Student: The target is an acetyltransferase (GNAT) family protein from unclassified Candidatus Bathyarchaeota.

Target sequence: MAIPPLRNGSMQIVKETSGCQTLYRLIDGEVDQPLGRAVISENDGQVRFHTLYVEPGWRGRGYRKALMKAVLREGGDKIISLCTGFGNVPFFERYGFEITEATDTLVFMKRGSLKP

Starting minibinder: MSEVLKKFKEFIAKAPEKERDELFEDMLKLFKKGKPTLKEVEKVLAKYAKPIEEKMKDPWMHANAYLFLRENL

In silico complex, binder last:
Amino acid sequence: MAIPPLRNGSMQIVKETSGCQTLYRLIDGEVDQPLGRAVISENDGQVRFHTLYVEPGWRGRGYRKALMKAVLREGGDKIISLCTGFGNVPFFERYGFEITEATDTLVFMKRGSLKP
Amino acid sequence: MSEVLKKFKEFIAKAPEKERDELFEDMLKLFKKGKPTLKEVEKVLAKYAKPIEEKMKDPWMHANAYLFLRENL
């Protein structure tokens, strides 16, 4: 009962680009600090996904999905690659990523794609 | 070789001091035996990944550190 509303319609994703790197910050209007982020870089028309994070107290609210959709809205026509832990595989597979390589502790995945 | 370790030390500079220093010491020991394999560096990184990632709010530090080393070895 004391938990804030799960979704109040005030959620925003603020994009900031510096050089080849873009930071997507998820901000809820009631919270002064960002609740999550995604970080990508782009080189030669290909995207590398570096970070996807949501604060633990705010998980389960569709925030990772919102961050992923923001990334794909702008980069979804490009090849996107990443390296992550095995626990993230089901999430990324939902968005069209496929495993391309695995090590003992890490998984490489690629989403890709539509050429112009 | 020492150039790769110097850059790696800078790469992890913002990690929590205790885990950062232990990680670097283990990596230094590994490099002193000659050029390490990717499996060897992955094993060292995995030892520290969970504690560092919990404190840094960056669940991808392990993967990003591995990629850094893979690209620079």

Every structure and binding effect here is computed, not measured.

Binder Ala46 only grazes the target's Thr105. Is A46F likely to harm binding?

Tutor: No, it is predicted to help, and the variant becomes the working design. Phe46 rests against Thr105, probably covering surface that alanine cannot reach, although binder His62 loses its packing there.

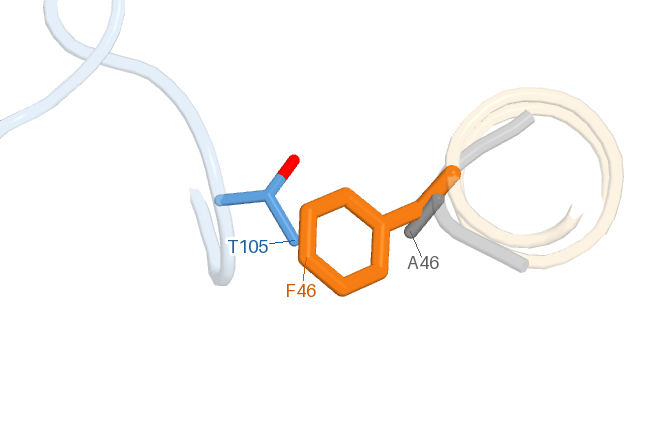
A46F beside target Thr105, with the old side chain gray, the new one orange and target residues blue. The close-ups each come from a single predicted structure, whose polar contacts are dashed; the discussion ignores those that don't recur across predictions.

Student: Glu42 hydrogen-bonds to the target's Thr103 and Thr105, near the like-charged Asp104. Is E42N an upgrade or a downgrade?

Tutor: A large predicted downgrade. Asn42 keeps only a hydrogen bond to Thr105. Glutamate's reach and acceptor oxygens seem to outweigh any repulsion.

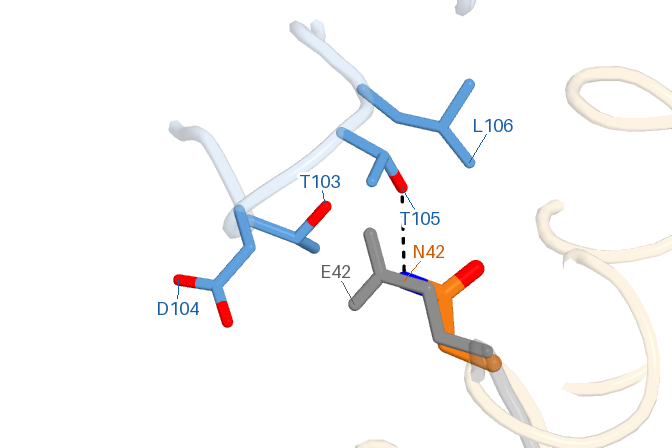
E42N with target Thr103, Asp104 and Thr105.

Student: Leu67 leans on the target's Phe108. Does L67P enhance affinity?

Tutor: No, predicted affinity falls sharply, and no reliable binding arrangement emerges. Proline lacks a backbone NH and probably disrupts the binder's fourth helix.

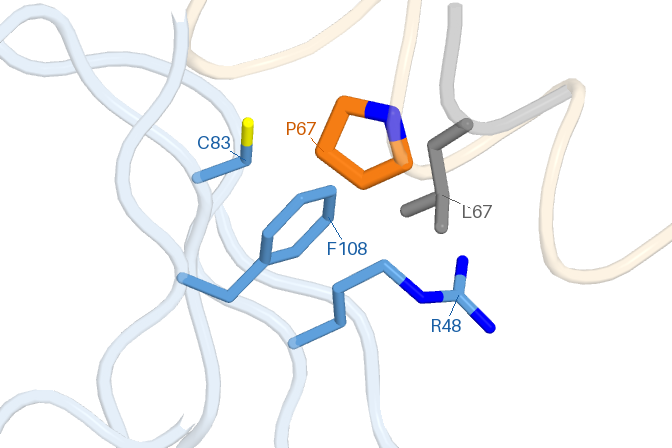
L67P with target Arg48, Cys83 and Phe108.

Student: Trp60 nestles among the target's Phe49, His50, Thr51, Leu82, Thr84 and Phe92, while Arg70 forms a salt bridge with its Glu101. Is W60E with R70F likely to hurt?

Tutor: Yes, severely, and the predicted placement is uncertain. Burying a charge and removing a salt bridge could each be responsible.

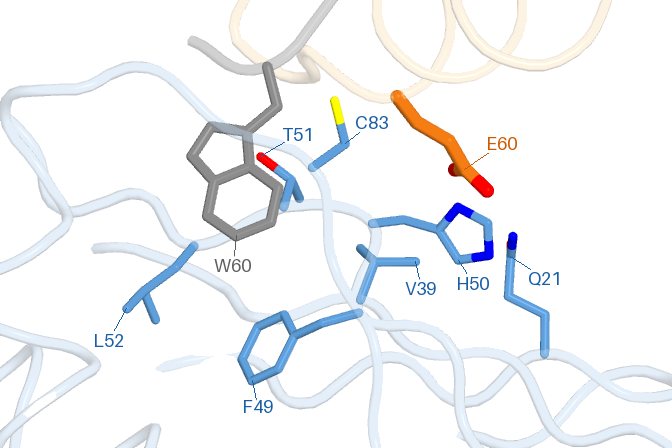
W60E, laid onto the earlier pose, with target Phe49, His50 and Thr51.

Student: Ala63 touches the target's Cys83, and Asn64 hydrogen-bonds to its His50 backbone. Is A63F with N64Y a step up or down?

Tutor: A long step down in the predictions, with no dependable pose. The rings may crowd a close-fitting surface, but their effects cannot be separated.

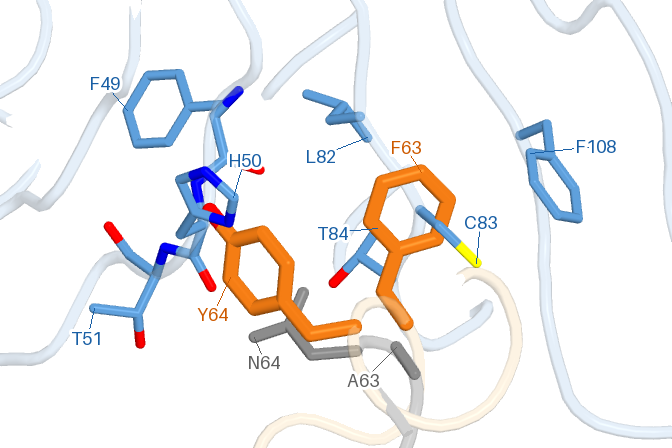
A63F and N64Y, laid onto the earlier pose, with target His50 and Cys83.

Student: Asp58 hydrogen-bonds to the target's Thr51. Does D58T, with A63P beside target Cys83, strengthen binding?

Tutor: No, predicted binding is far weaker and the pose unresolved. Proline may distort the helix, and threonine may miss aspartate's hydrogen bond.

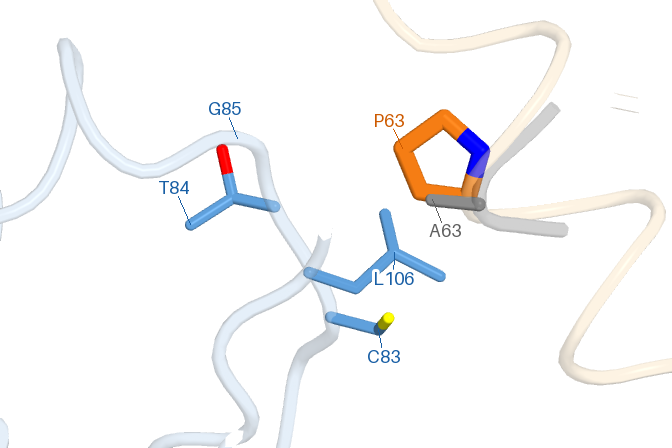
A63P with target Cys83, Thr84 and Leu106.

Student: Is E42R with R70L likely to be harmful? The old residues bond to the target's Thr103 and Thr105, and to its Glu101, respectively.

Tutor: Yes, very harmful by prediction, leaving no trustworthy complex. Arginine cannot replace glutamate as an acceptor, and leucine cannot form a salt bridge, so either may contribute.

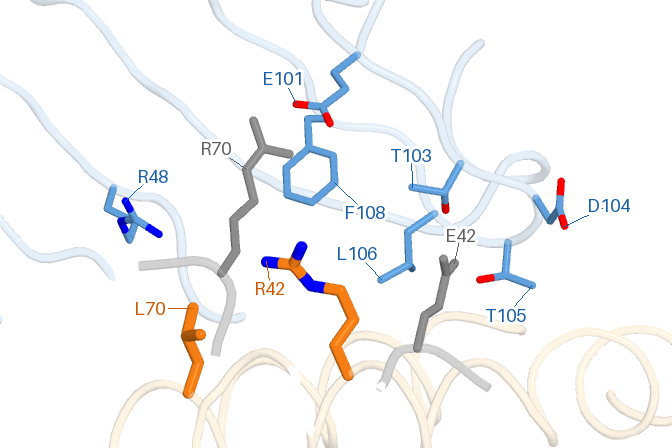
E42R and R70L with target Glu101, Thr103 and Thr105.

Student: What about L67W, where leucine meets target Phe108: upgrade or downgrade?

Tutor: A predicted upgrade, which joins A46F in the working design. Trp67 keeps Phe108 and also reaches the target's Arg48, Ser81, Leu82 and Cys83. Its broad ring apparently fills space that leucine leaves open.

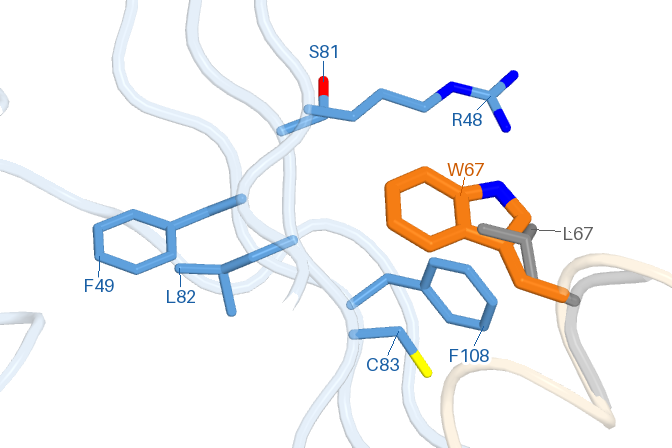
L67W with target Arg48, Ser81, Leu82, Cys83 and Phe108.

Student: Glu42 holds the target's loop around Thr105, and Pro59 lies against its Tyr53. Does E42P with P59E raise affinity?

Tutor: No, it is computed to drop steeply, with no convincing placement. Lost hydrogen bonds, a kinked third helix or lost packing against tyrosine could all matter.

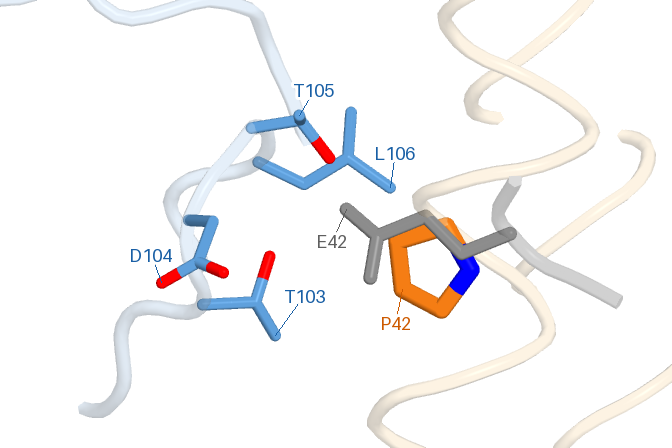
E42P with target Thr103, Asp104 and Thr105.

Student: Besides its packing, Trp60 hydrogen-bonds to the target's Thr84. Is W60F likely to do damage?

Tutor: No, it is likely neutral, and the working design keeps tryptophan. Phe60 loses that bond and target Phe49 and Leu82, but gains Leu52 and retains His50, Thr51, Thr84 and Phe92. An aromatic ring seems sufficient.

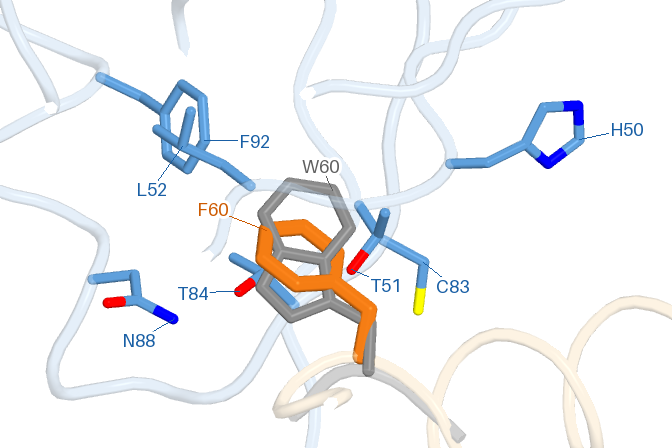
W60F with target His50, Thr51, Leu52, Thr84 and Phe92.

Student: Ala63 now sits against the target's Cys83 and Leu106. Which way does A63I move binding?

Tutor: Far downward, as modelled. Ile63 adds target Thr84, and binder Asn64 gains contact with His50. However, binder Asp58 loses its bond to Thr51, and Trp60 loses Leu82 and its Thr84 bond. The extra bulk probably pries neighbors away.

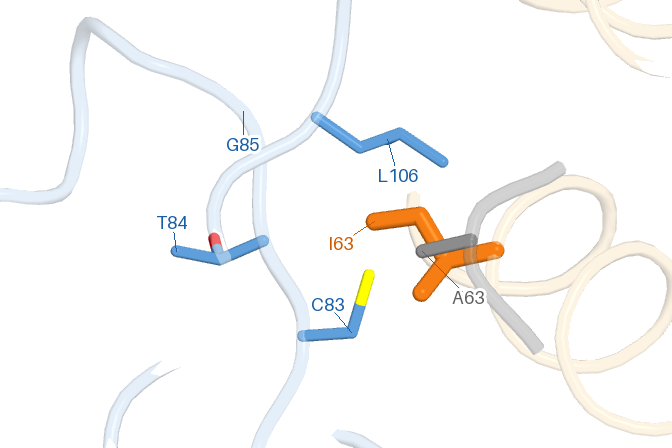
A63I with target Cys83, Thr84 and Leu106.

Student: Trp60 and Trp67 cover the target's patches around Phe92 and Phe108. Does W60R with W67I improve affinity?

Tutor: No, predicted affinity is greatly diminished. Arg60 touches just target His50 and Thr51, Ile67 just Phe108, and binder Asn64 loses its bond to the His50 backbone. Reduced aromatic coverage at either site could explain it.

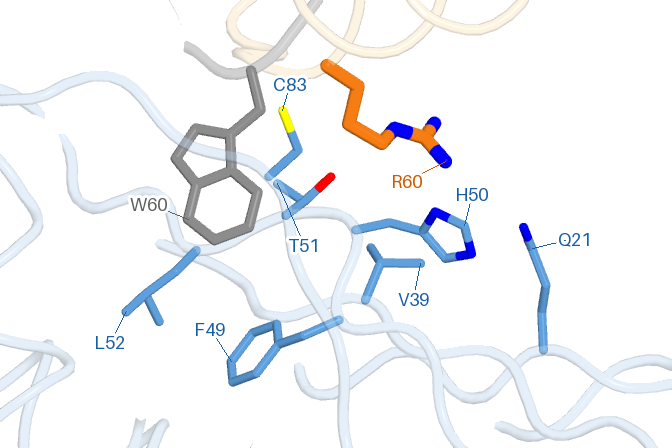
W60R with target Phe49, His50 and Thr51.

Student: Met61 has no consistent target contact. Is M61W likely to hurt when paired with W60F in the patch by target Phe92?

Tutor: No, the pair is predicted to help, and both enter the working design. Phe60 sits as it does in the single variant. Since that is neutral, the gain points to M61W or the combination. Trp61 makes no lasting target contact either, so the contacts don't explain it.

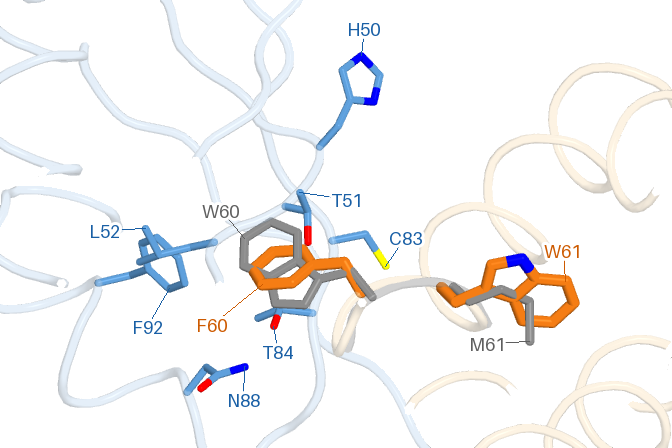
W60F and M61W with target His50, Leu52 and Phe92.

Student: Glu42 still bonds to target Thr103 and Thr105, and Ala63 touches Cys83 and Leu106. Is E42R with A63Q an upgrade?

Tutor: It is a major predicted downgrade, without a credible pose. Lost acceptors at 42 and crowding at 63 are both plausible causes.

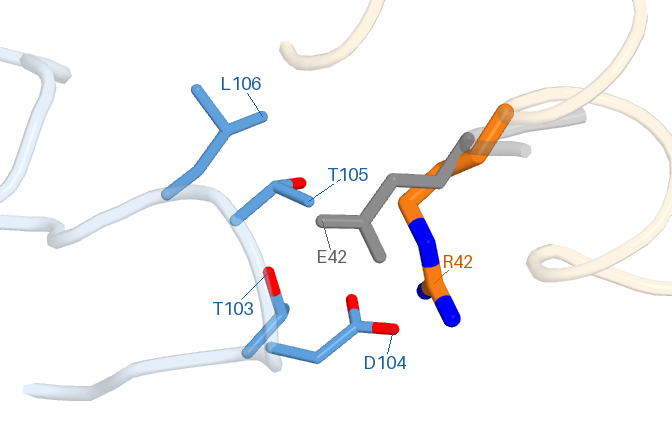
E42R with target Thr103, Asp104 and Thr105.

Student: Does P59T, replacing the proline against target Tyr53, enhance binding?

Tutor: No, predicted binding is weaker. Thr59 leaves Tyr53 and merely brushes target Leu52. Proline probably offers both a surface for the aromatic ring and a stiffer binder loop.

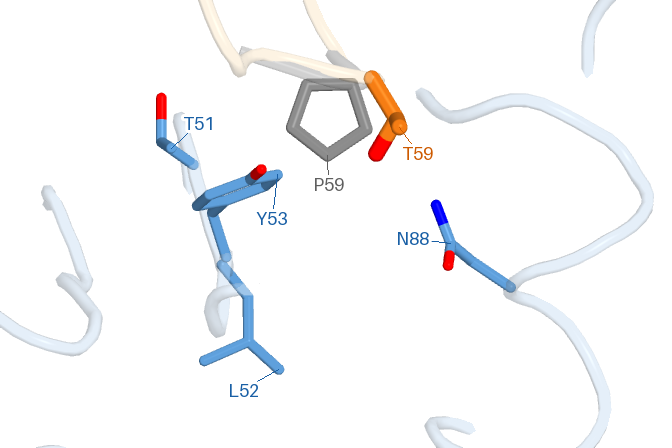
P59T with target Leu52 and Tyr53.

Student: Trp67 spans the target from Arg48 to Phe108. Is going back with W67L likely to be harmful?

Tutor: Yes, the predicted loss is large. Leu67 reaches only Cys83 and Phe108, reinforcing the idea that this site rewards a broad ring.

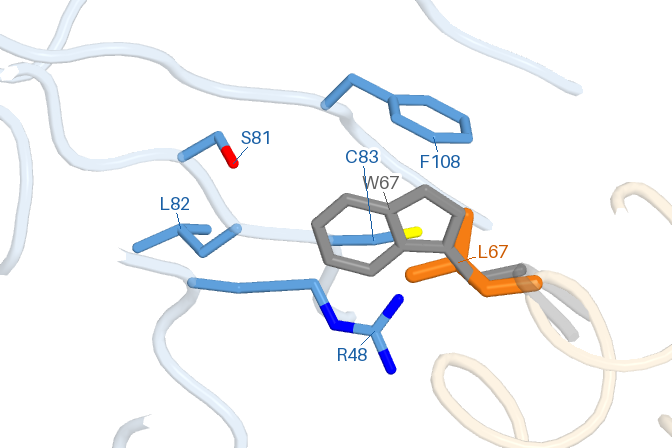
W67L with target Arg48, Cys83 and Phe108.

Student: Lys57 forms a salt bridge with the target's Glu55, lies along its Tyr53 and bonds through the backbone to its Arg37. Is K57E a gain or a loss?

Tutor: A heavy predicted loss. The binder shifts, bringing Glu57 and the backbone of its Lys55 and Met56 to target Arg59. Binder Asp58 and Glu42 lose hydrogen bonds. Repulsion from target Glu55 may drive the move.

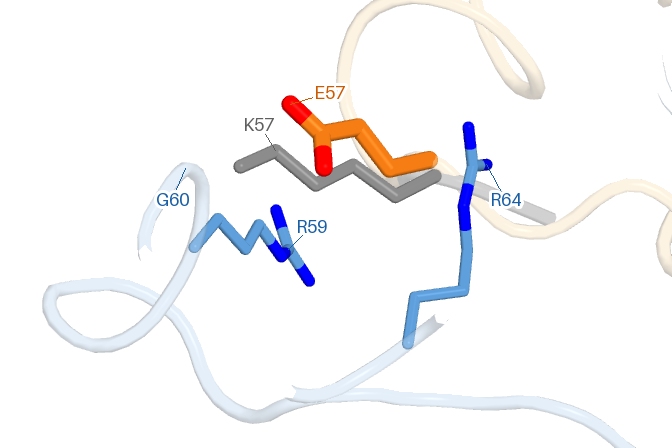
K57E with target Arg59, Gly60 and Arg64, the old binder laid onto the new pose.

Student: Phe46 covers target Thr105, and Trp67 the patch by Phe108. Does F46K with W67L increase affinity?

Tutor: No, computed affinity is much lower and the binder slips. Lys46 skims target Asp104 and Thr105, Leu67 scarcely reaches Arg48, and binder Glu42 and Lys57 lose hydrogen bonds. W67L alone is already costly in the predictions, so F46K's share is unclear.

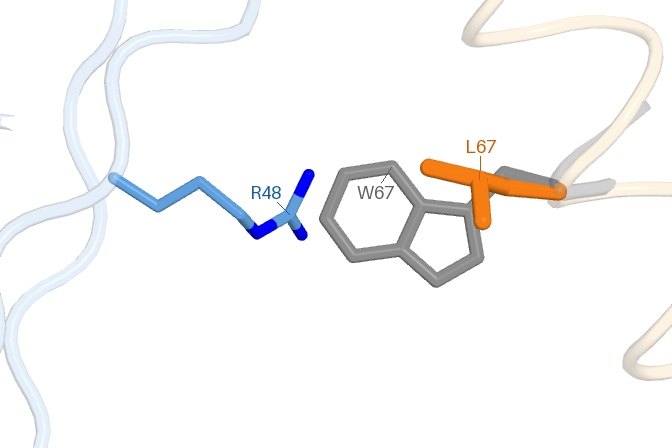
W67L with target Arg48, the old binder laid onto the new pose.

Student: Which design comes out best overall?

Tutor: The one carrying A46F, W60F, M61W and L67W. It is predicted to bind far better than the starting design, with a confidently modelled interface.

Final sequence: MSEVLKKFKEFIAKAPEKERDELFEDMLKLFKKGKPTLKEVEKVLFKYAKPIEEKMKDPFWHANAYWFLRENL

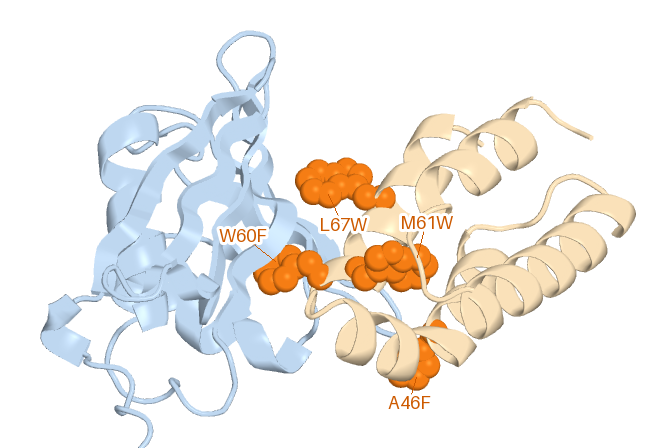
The final complex, with the target pale blue, the binder pale orange and side chains that differ from the start as orange spheres.

Student: What does this target want from a binder?

Tutor: The predictions favor aromatic side chains: tryptophan at 67 across the target's strands, phenylalanine or tryptophan at 60 by its Phe92, and phenylalanine at 46 over its Thr105. Between 60 and 67, they prefer a small alanine at 63. Trp61 is favored alongside Phe60 for unclear reasons.

Around these, they favor Glu42 bonding to the target's threonines, Lys57 facing its Glu55, and Pro59 against its Tyr53. Binder Asp58, Asn64 and Arg70 supply further polar contacts, though none is substituted alone.

They argue against bulk at 63, a smaller side chain at 67, shortening Glu42 and reversing the charge at 57. Proline within the contacting helices and a charge at 60 also look risky, although that evidence comes mostly from paired substitutions.